The target is adenylate kinase isoenzyme 6.

Target sequence: MRSPNILLTGTPGVGKTTLGKELSSRTGLEYINVGDLAKEGNLYEGYDEEYDCPILDEDRVVDELEDKMTEGGVILDYHGCDFFPERWFNIVFVLRTDNGLLYERLESRGYKEKKLQDNIQCEIFQTIYEEAAESYQKEIVHQLPSNTPEDLEQNIEQIIQWIQQWLKDNN

Starting nanobody, numbered sequentially along the chain: EVQLVESGGGLVQPGGSLTLSCAASGFTFSDAYLAWYRQAPGKKRELVAYIDPGGSTNYMKSVKGRFTISRDNAKNSVYLQMNSLRAEDTAVYYCAAADLEENAVYWGQGTLVTVSS

In silico complex, binder last:
């Protein structure tokens, strides 16, 4: 039985992890957080002194995930999207959060000054959505509001309906 | 129809100055976030500076103290004053506007800045 691959992407703080874990719990698809995968496997190729963080080794991330993505049934969570093979995903969701709400969420998580402002600017100018639209066919790229708990439930229901239809069409 | 038209690019020597202008039409300029981006050959487009509707500004680290973004809502224009220019500032500079009410981002066609001796 074939299962779809889903990318959840968007600016840090838009709720990708919460949505991904809830979808995994309700559908049985495997949730994978690329940030956690990289940390666990030390999938880094350097260090960014400006942002004080490791630089992801994108080629090693792709190599690590290839078998699972070929098998299917994965919900992948990451704030970037332009280095994944296009063939991996049946659908791409870009979560969006109003800039005032995103500011409060990131501030409460300890983001400060430059890092906070850069992430807010990223959301204001739709940087992740533009990357997704450039990297994937527009027909599979969808924006989802992620401001409230009601948005979360509506997104879960919409995505579950899409998954059920996809399973029907492909099995 | 939304338009953003950049002007003011050109050839300048290191240490020189240049003012970029961007004339906007087709949206509510006074409510928009405005930005300058740049793209050097073979590199990704990067944010240089932005200015919010209230006039608060933000700059990338390498240009802070050298570049100044400003807006004139009466002329529907955003500017980038570039001082103490370096070879590393050579790029095509793009004006951008984020219209949050329309959930849209608009881009200009770009103006080339070359910093060379």
């Amino acid at each position: 039985m074939r299962s779809p691959n889903i990318l959840l992407t968007g600016t840090p703080g838009v709720g990708k992890t919460t949505l991904g874990k809830e979808l995994s719990s309700r559908t049985g698809l495997e949730y994978i957080n690329v940030g956690d995968l990289a940390k666990e496997g030390n999938l880094y190729e350097g260090y960014d002194e400006e942002y004080d963080c490791p630089i992801l080794d994108e080629d090693r991330v792709v190599d690590e995930l290839e078998d699972k993505m070929t098998e299917g049934g994965v919900i992948l969570d990451y704030h970037g999207c332009d280095f994944f093979p296009e063939r991996w995903f049946n659908i791409v969701f870009v979560l969006r959060t109003d800039n005032g709400l995103l500011y409060e969420r990131l501030e409460s998580r300890g983001y400060k000054e430059k890092k906070l402002q850069d992430n807010i600017q990223c959301e204001i100018f739709q940087t992740i959505y533009e990357e997704a639209a450039e990297s994937y066919q527009k027909e599979i790229v969808h924006q989802l509001p992620s401001n409230t708990p009601e948005d979360l439930e509506q997104n879960i229901e919409q995505i579950i309906q899409w998954i059920q239809q996809w399973l029907k069409d492909n099995n | 129809e939304v338009q953003l038209v950049e002007s003011g690019g050109g050839l300048v020597q290191p240490g020189g100055s240049l003012t970029l202008s961007c004339a906007a039409s087709g949206f509510t300029f006074s409510d928009a976030y405005l930005a300058w981006y740049r793209q050097a050959p073979g590199k990704k487009r990067e944010l240089v500076a932005y200015i919010d509707p209230g006039g608060s500004t933000n700059y990338m680290k390498s240009v802070k103290g050298r570049f100044t973004i400003s807006r004139d809502n009466a002329k529907n224009s955003v500017y980038l004053q570039m001082n103490s220019l370096r070879a590393e500032d050579t790029a095509v500079y793009y004006c951008a506007a984020a219209d949050l009410e329309e959930n849209a981002v608009y881009w200009g066609q770009g103006t080339l800045v070359t910093v060379s001796s």

All structures and changes in binding described here are computed predictions, not measurements.

What happens when the nanobody takes N58R in CDR2 and N103G in CDR3?

Result: The mutant is predicted to bind far more weakly than the starting design, which remains the current lead. Binder N58 originally hydrogen-bonds to target Q117, and binder N103 to target Q126. The mutant cannot be placed reliably, so its contacts are unknown. Arginine's bulk and charge, glycine's missing side chain, or both could be responsible.

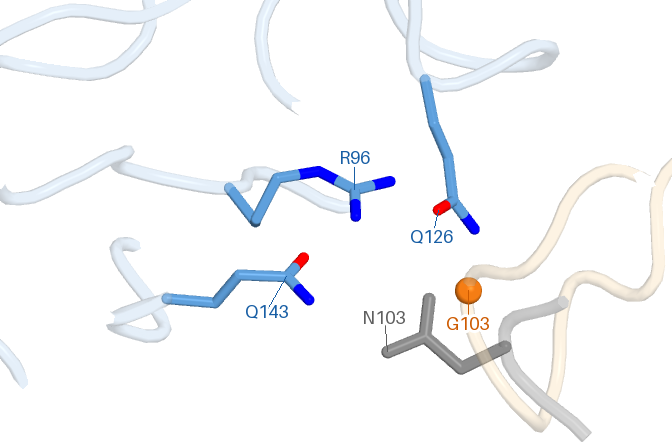
N103G overlaid on the earlier pose, with the old side chain gray, the new residue orange, and target R96, Q126 and Q143 blue. Dashes in these pictures mark polar contacts in a single prediction; the text goes by what most predictions agree on, which may be fewer bonds.

How do two prolines in CDR3, L100P and E101P, affect binding?

Result: Predicted binding is tighter, and this mutant becomes the current lead. Binder L100 grazes target N99 and I124, whereas P100 grazes only N99. Position 101 makes no lasting contact either way. Elsewhere, binder M60 and K61 gain contacts with target E50, and K61 also meets target K114. The prolines may stiffen the loop in a useful shape.

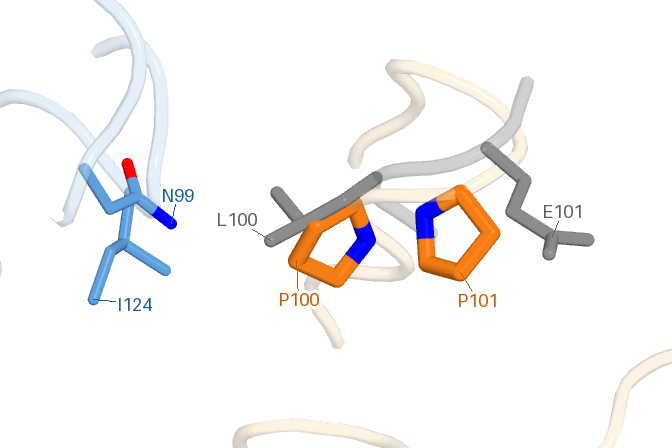
L100P and E101P, with target N99 and I124.

What does N58D do in CDR2?

Result: This mutant is predicted to bind more tightly and takes over as the current lead. Binder N58, by now hydrogen-bonded to target D118, gives way to an aspartate that forms a salt bridge with target K114 and a hydrogen bond with target Q121. These apparently outweigh repulsion from the nearby D118.

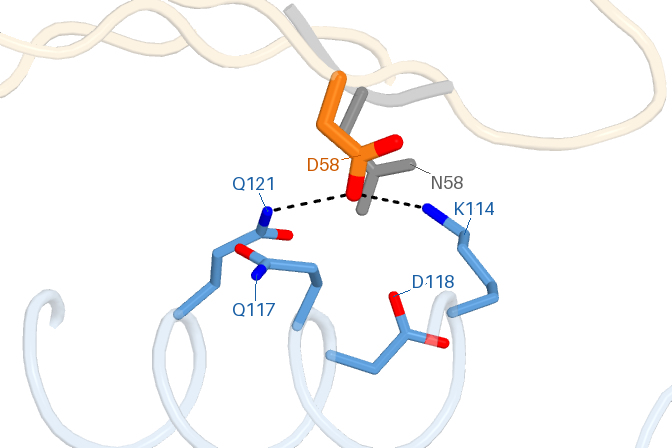
N58D among target K114, Q117, D118 and Q121.

How does the design respond to V105L in CDR3?

Result: Predicted binding is much weaker, so valine stays. Binder V105 rests against target F125 and Q126, while the leucine mutant has no dependable placement. Both side chains are hydrophobic, which suggests that leucine's extra length or different branching is the difficulty.

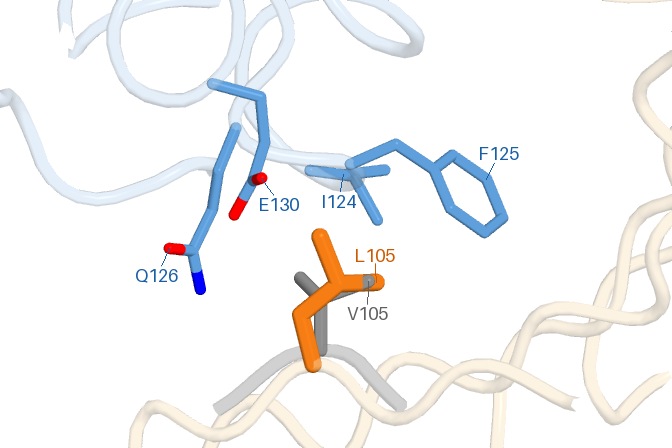
V105L, with target I124, F125, Q126 and E130.

What follows from pairing Y50Q in CDR2 with A98E in CDR3?

Result: The mutant is predicted to bind far more weakly and is dropped. Binder Y50 lies against target Q121 and F125, and binder A98 against target I124 and F125. The new contacts are uncertain, but losing an aromatic ring or bringing a charge to this hydrophobic patch could each be costly.

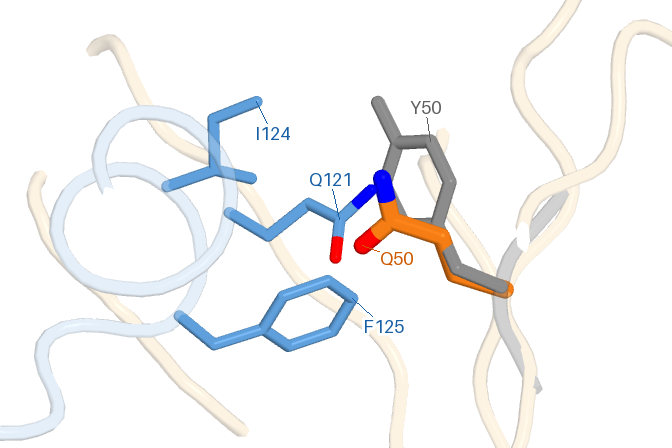
Y50Q overlaid on the earlier pose, with target Q121, I124 and F125.

What is the effect of T28D in CDR1?

Result: Predicted binding is essentially unchanged, and the current lead keeps T28. Neither threonine nor aspartate makes steady contact with the target here, which probably explains the tolerance. Binder D58 gains some packing against target K114, without evident benefit.

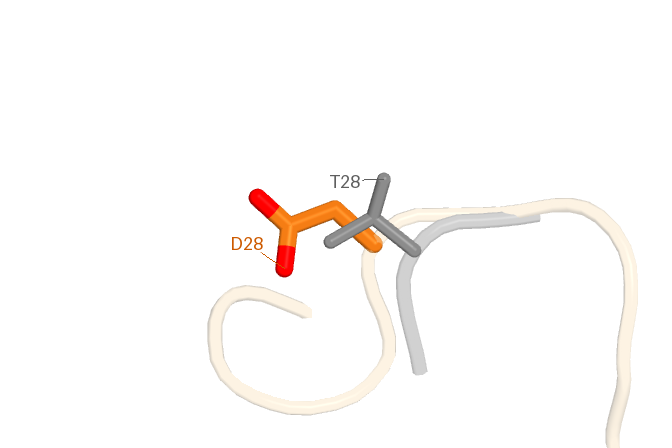
T28D, with no target residue close enough to draw.

How do L34R in CDR1 and Y50L in CDR2 fare together?

Result: Much weaker binding is predicted, and neither is kept. Binder position 34 still only brushes target F125, and L50 meets target Q121 and F125 as the tyrosine does, so the contacts do not explain the loss. Leucine may cover the patch less well, or arginine may disturb the nanobody's own packing.

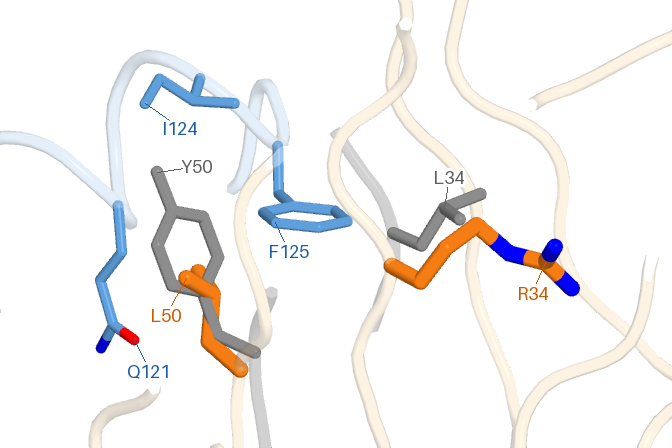
Y50L and L34R, with target Q121, I124 and F125.

What if L34F in CDR1 accompanies A96Y in CDR3?

Result: This mutant is predicted to bind far more weakly, and the current lead stands. Binder A96 sits against target F125, which binder L34 only skims. No trustworthy arrangement emerges with the added rings. Tyrosine may overfill alanine's space, though F34 could also contribute.

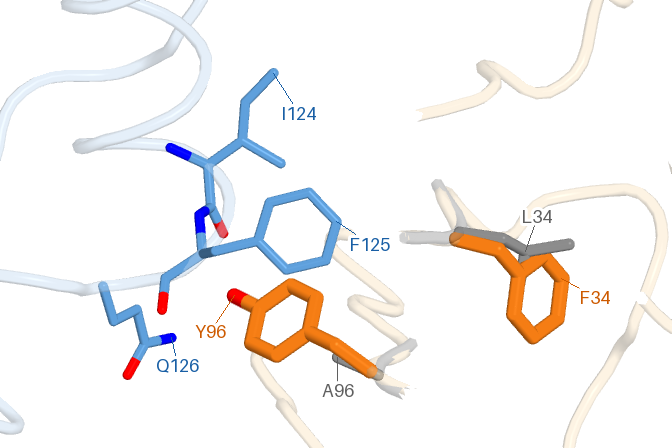
A96Y and L34F overlaid on the earlier pose, with target I124, F125 and Q126.

What comes of adding charges with G54D in CDR2 and A104K in CDR3?

Result: Predicted binding weakens sharply, so both are discarded. Before and after, binder position 54 has no stable target contact and position 104 only lightly meets target Q126. The contacts offer no explanation, although altered loop shape is a possibility.

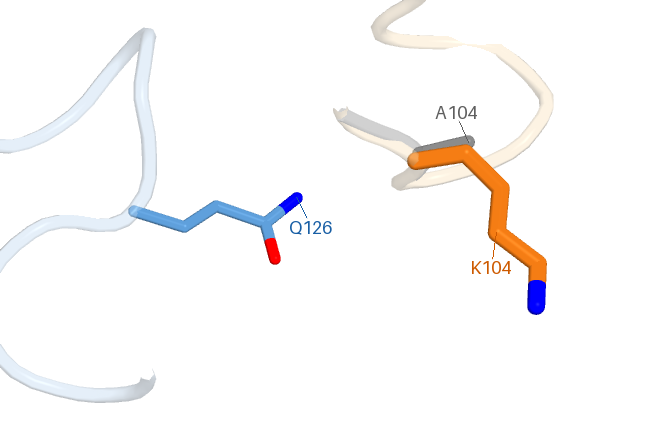
A104K beside target Q126.

How does binding change with Y59E in CDR2 and A97M in CDR3?

Result: The mutant is expected to bind much more weakly and is set aside. Binder position 59 keeps its backbone hydrogen bond to target K114, and position 97 its marginal contact with target F125. With these contacts unchanged, the cause may lie in how either side chain supports the nanobody's fold.

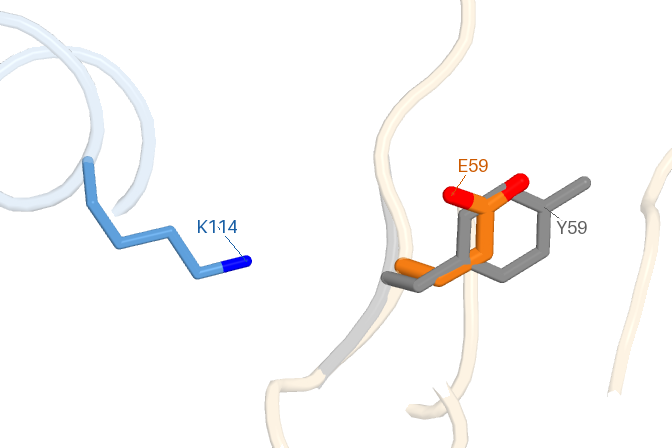
Y59E beside target K114.

What does Y50N in CDR2 do on its own?

Result: Binding is predicted to be far weaker, so tyrosine stays. Binder Y50 covers target Q121 and F125, but asparagine reaches only Q121, and binder D58 loses its hydrogen bond to that glutamine. New contacts from binder K44 to target E58 and binder M60 to target E50 do not compensate. This single mutation suggests that the large ring against F125 matters.

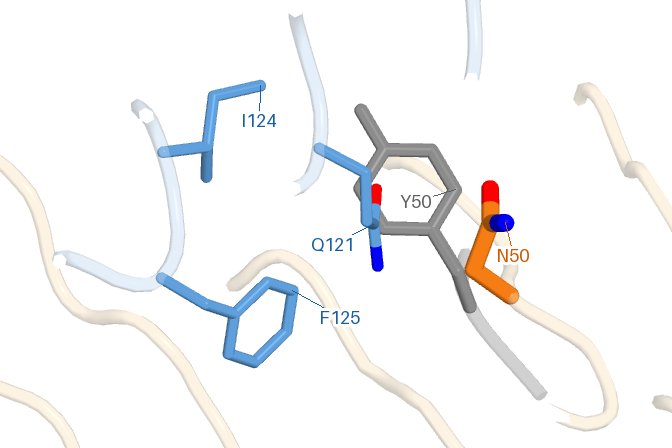
Y50N, with target Q121, I124 and F125.

What happens with Y33K in CDR1 and N103D in CDR3?

Result: The mutant is predicted to bind more tightly, and both mutations join the current lead. At binder position 103, a hydrogen bond to target R96 becomes a salt bridge, while the hydrogen bonds to target Q126 persist. Binder K33 keeps tyrosine's contact with target I124 but loses that with F125. Binder L47 now reaches F125, and binder D58 settles against target K114 and Q117. The new charge pair plausibly helps, but the two mutations' shares cannot be separated here.

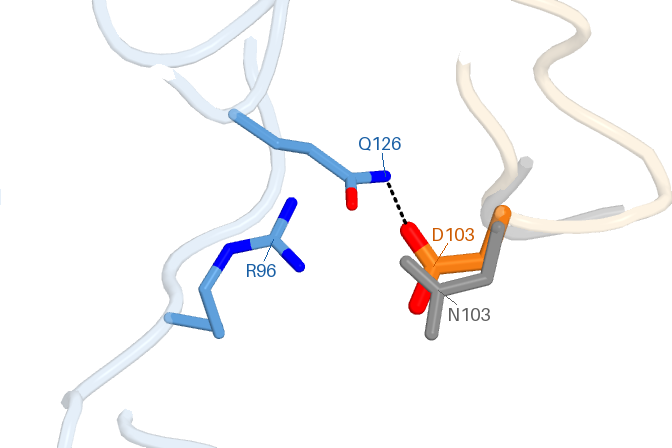
N103D, with target R96 and Q126.

How does the combination of A35V in CDR1 and Y50K in CDR2 perform?

Result: Far weaker binding is predicted, leaving the current lead in place. Binder A35 touches target F125, and binder Y50 now spans target Q121, I124 and F125. The mutant's position on the target is uncertain. Valine may crowd F125, and a flexible, charged lysine is probably a poor substitute for the ring.

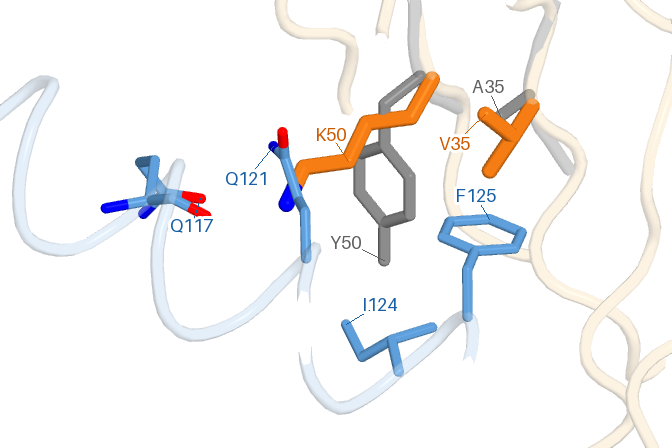
Y50K and A35V overlaid on the earlier pose, with target Q117, Q121, I124 and F125.

What about Y59D in CDR2 together with A96W in CDR3?

Result: This mutant is predicted to bind much more weakly and is not carried forward. In the current lead, the backbone of Y59 bonds to target K114, and A96 adjoins target F125. The mutant cannot be positioned with confidence. Crowding would fit both tryptophan and the earlier tyrosine at 96, but an acid at 59 also recurs in unfavorable pairs, so neither is isolated.

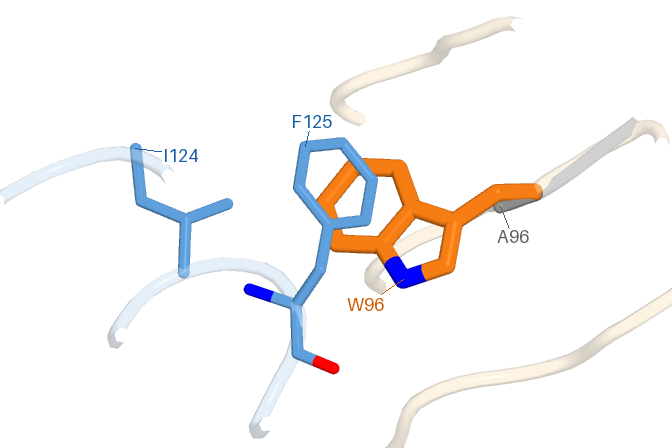
A96W overlaid on the earlier pose, with target I124 and F125.

What happens when D58N restores the starting residue in CDR2?

Result: Predicted binding becomes far weaker, and aspartate is retained. Binder D58 forms a salt bridge with target K114, lies against target Q117 and hydrogen-bonds to target Q121. The asparagine mutant yields no reliable complex. Since the two side chains are similar in size, the negative charge appears important, in agreement with N58D.

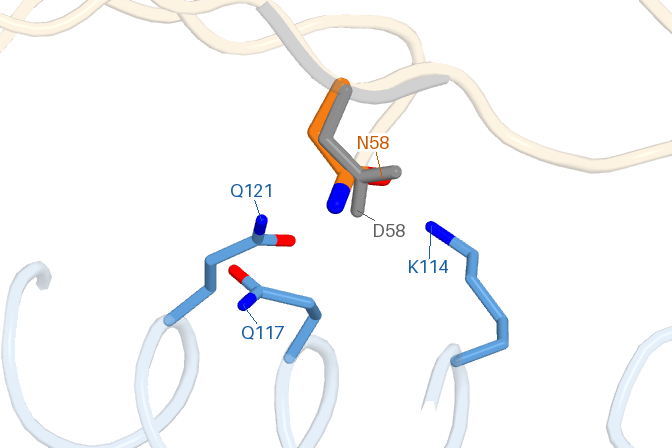
D58N overlaid on the earlier pose, with target K114, Q117 and Q121.

How does D103S in CDR3 affect the design?

Result: The mutant is predicted to bind much more weakly, so D103 stays. Serine preserves the backbone hydrogen bond to target Q126 but loses the side-chain bond to it and the salt bridge with target R96. Farther away, binder M60 loses contact with target E50, and binder K61 with target E49 and D52. The carboxylate may therefore help seat the wider interface.

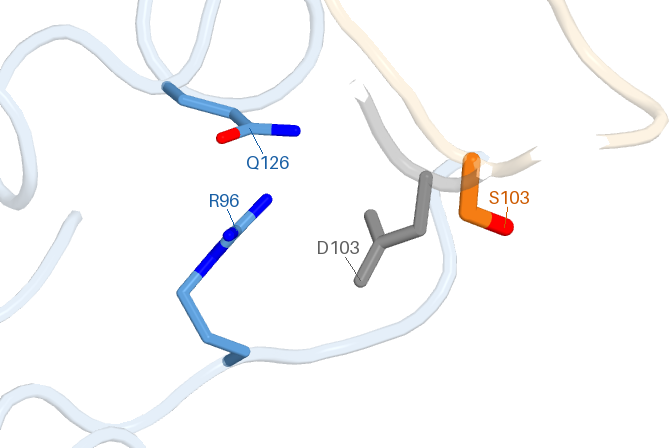
D103S, with target R96 and Q126.

The best design overall carries Y33K, N58D, L100P, E101P and N103D, and is predicted to bind far more tightly than the starting nanobody.

Final sequence: EVQLVESGGGLVQPGGSLTLSCAASGFTFSDAKLAWYRQAPGKKRELVAYIDPGGSTDYMKSVKGRFTISRDNAKNSVYLQMNSLRAEDTAVYYCAAADPPEDAVYWGQGTLVTVSS

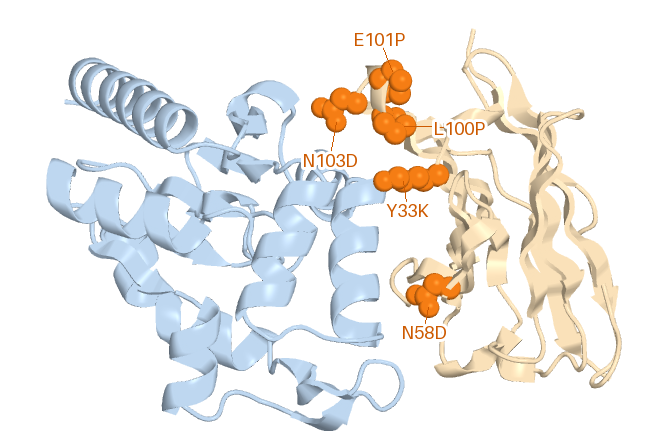
The final complex, with the target pale blue, the binder pale orange and the side chains that differ from the start as orange spheres.

The predictions favor a close fit around target F125 and its neighbors Q121, I124 and Q126. The binder supplies aromatic Y37 and Y50, aliphatic L47 and V105, and small alanines at 35, 96 and 98. Single mutations support keeping Y50 and V105, whereas the case for the alanines rests on paired changes.

Around that patch, the predictions favor aspartates at binder positions 58 and 103, facing target K114 and R96 respectively. The prolines at 100 and 101 are favored as a pair, and K33 is supported only alongside D103. The modelled framework adds salt bridges that no mutation tests directly: binder K44 to target E58 and D82, binder R45 to target E134, and binder K61 to target D52.

For tighter predicted binding, avoid removing the ring at binder position 50, lengthening V105 or neutralizing either aspartate, and be wary of adding bulk or charge where the alanines meet target F125.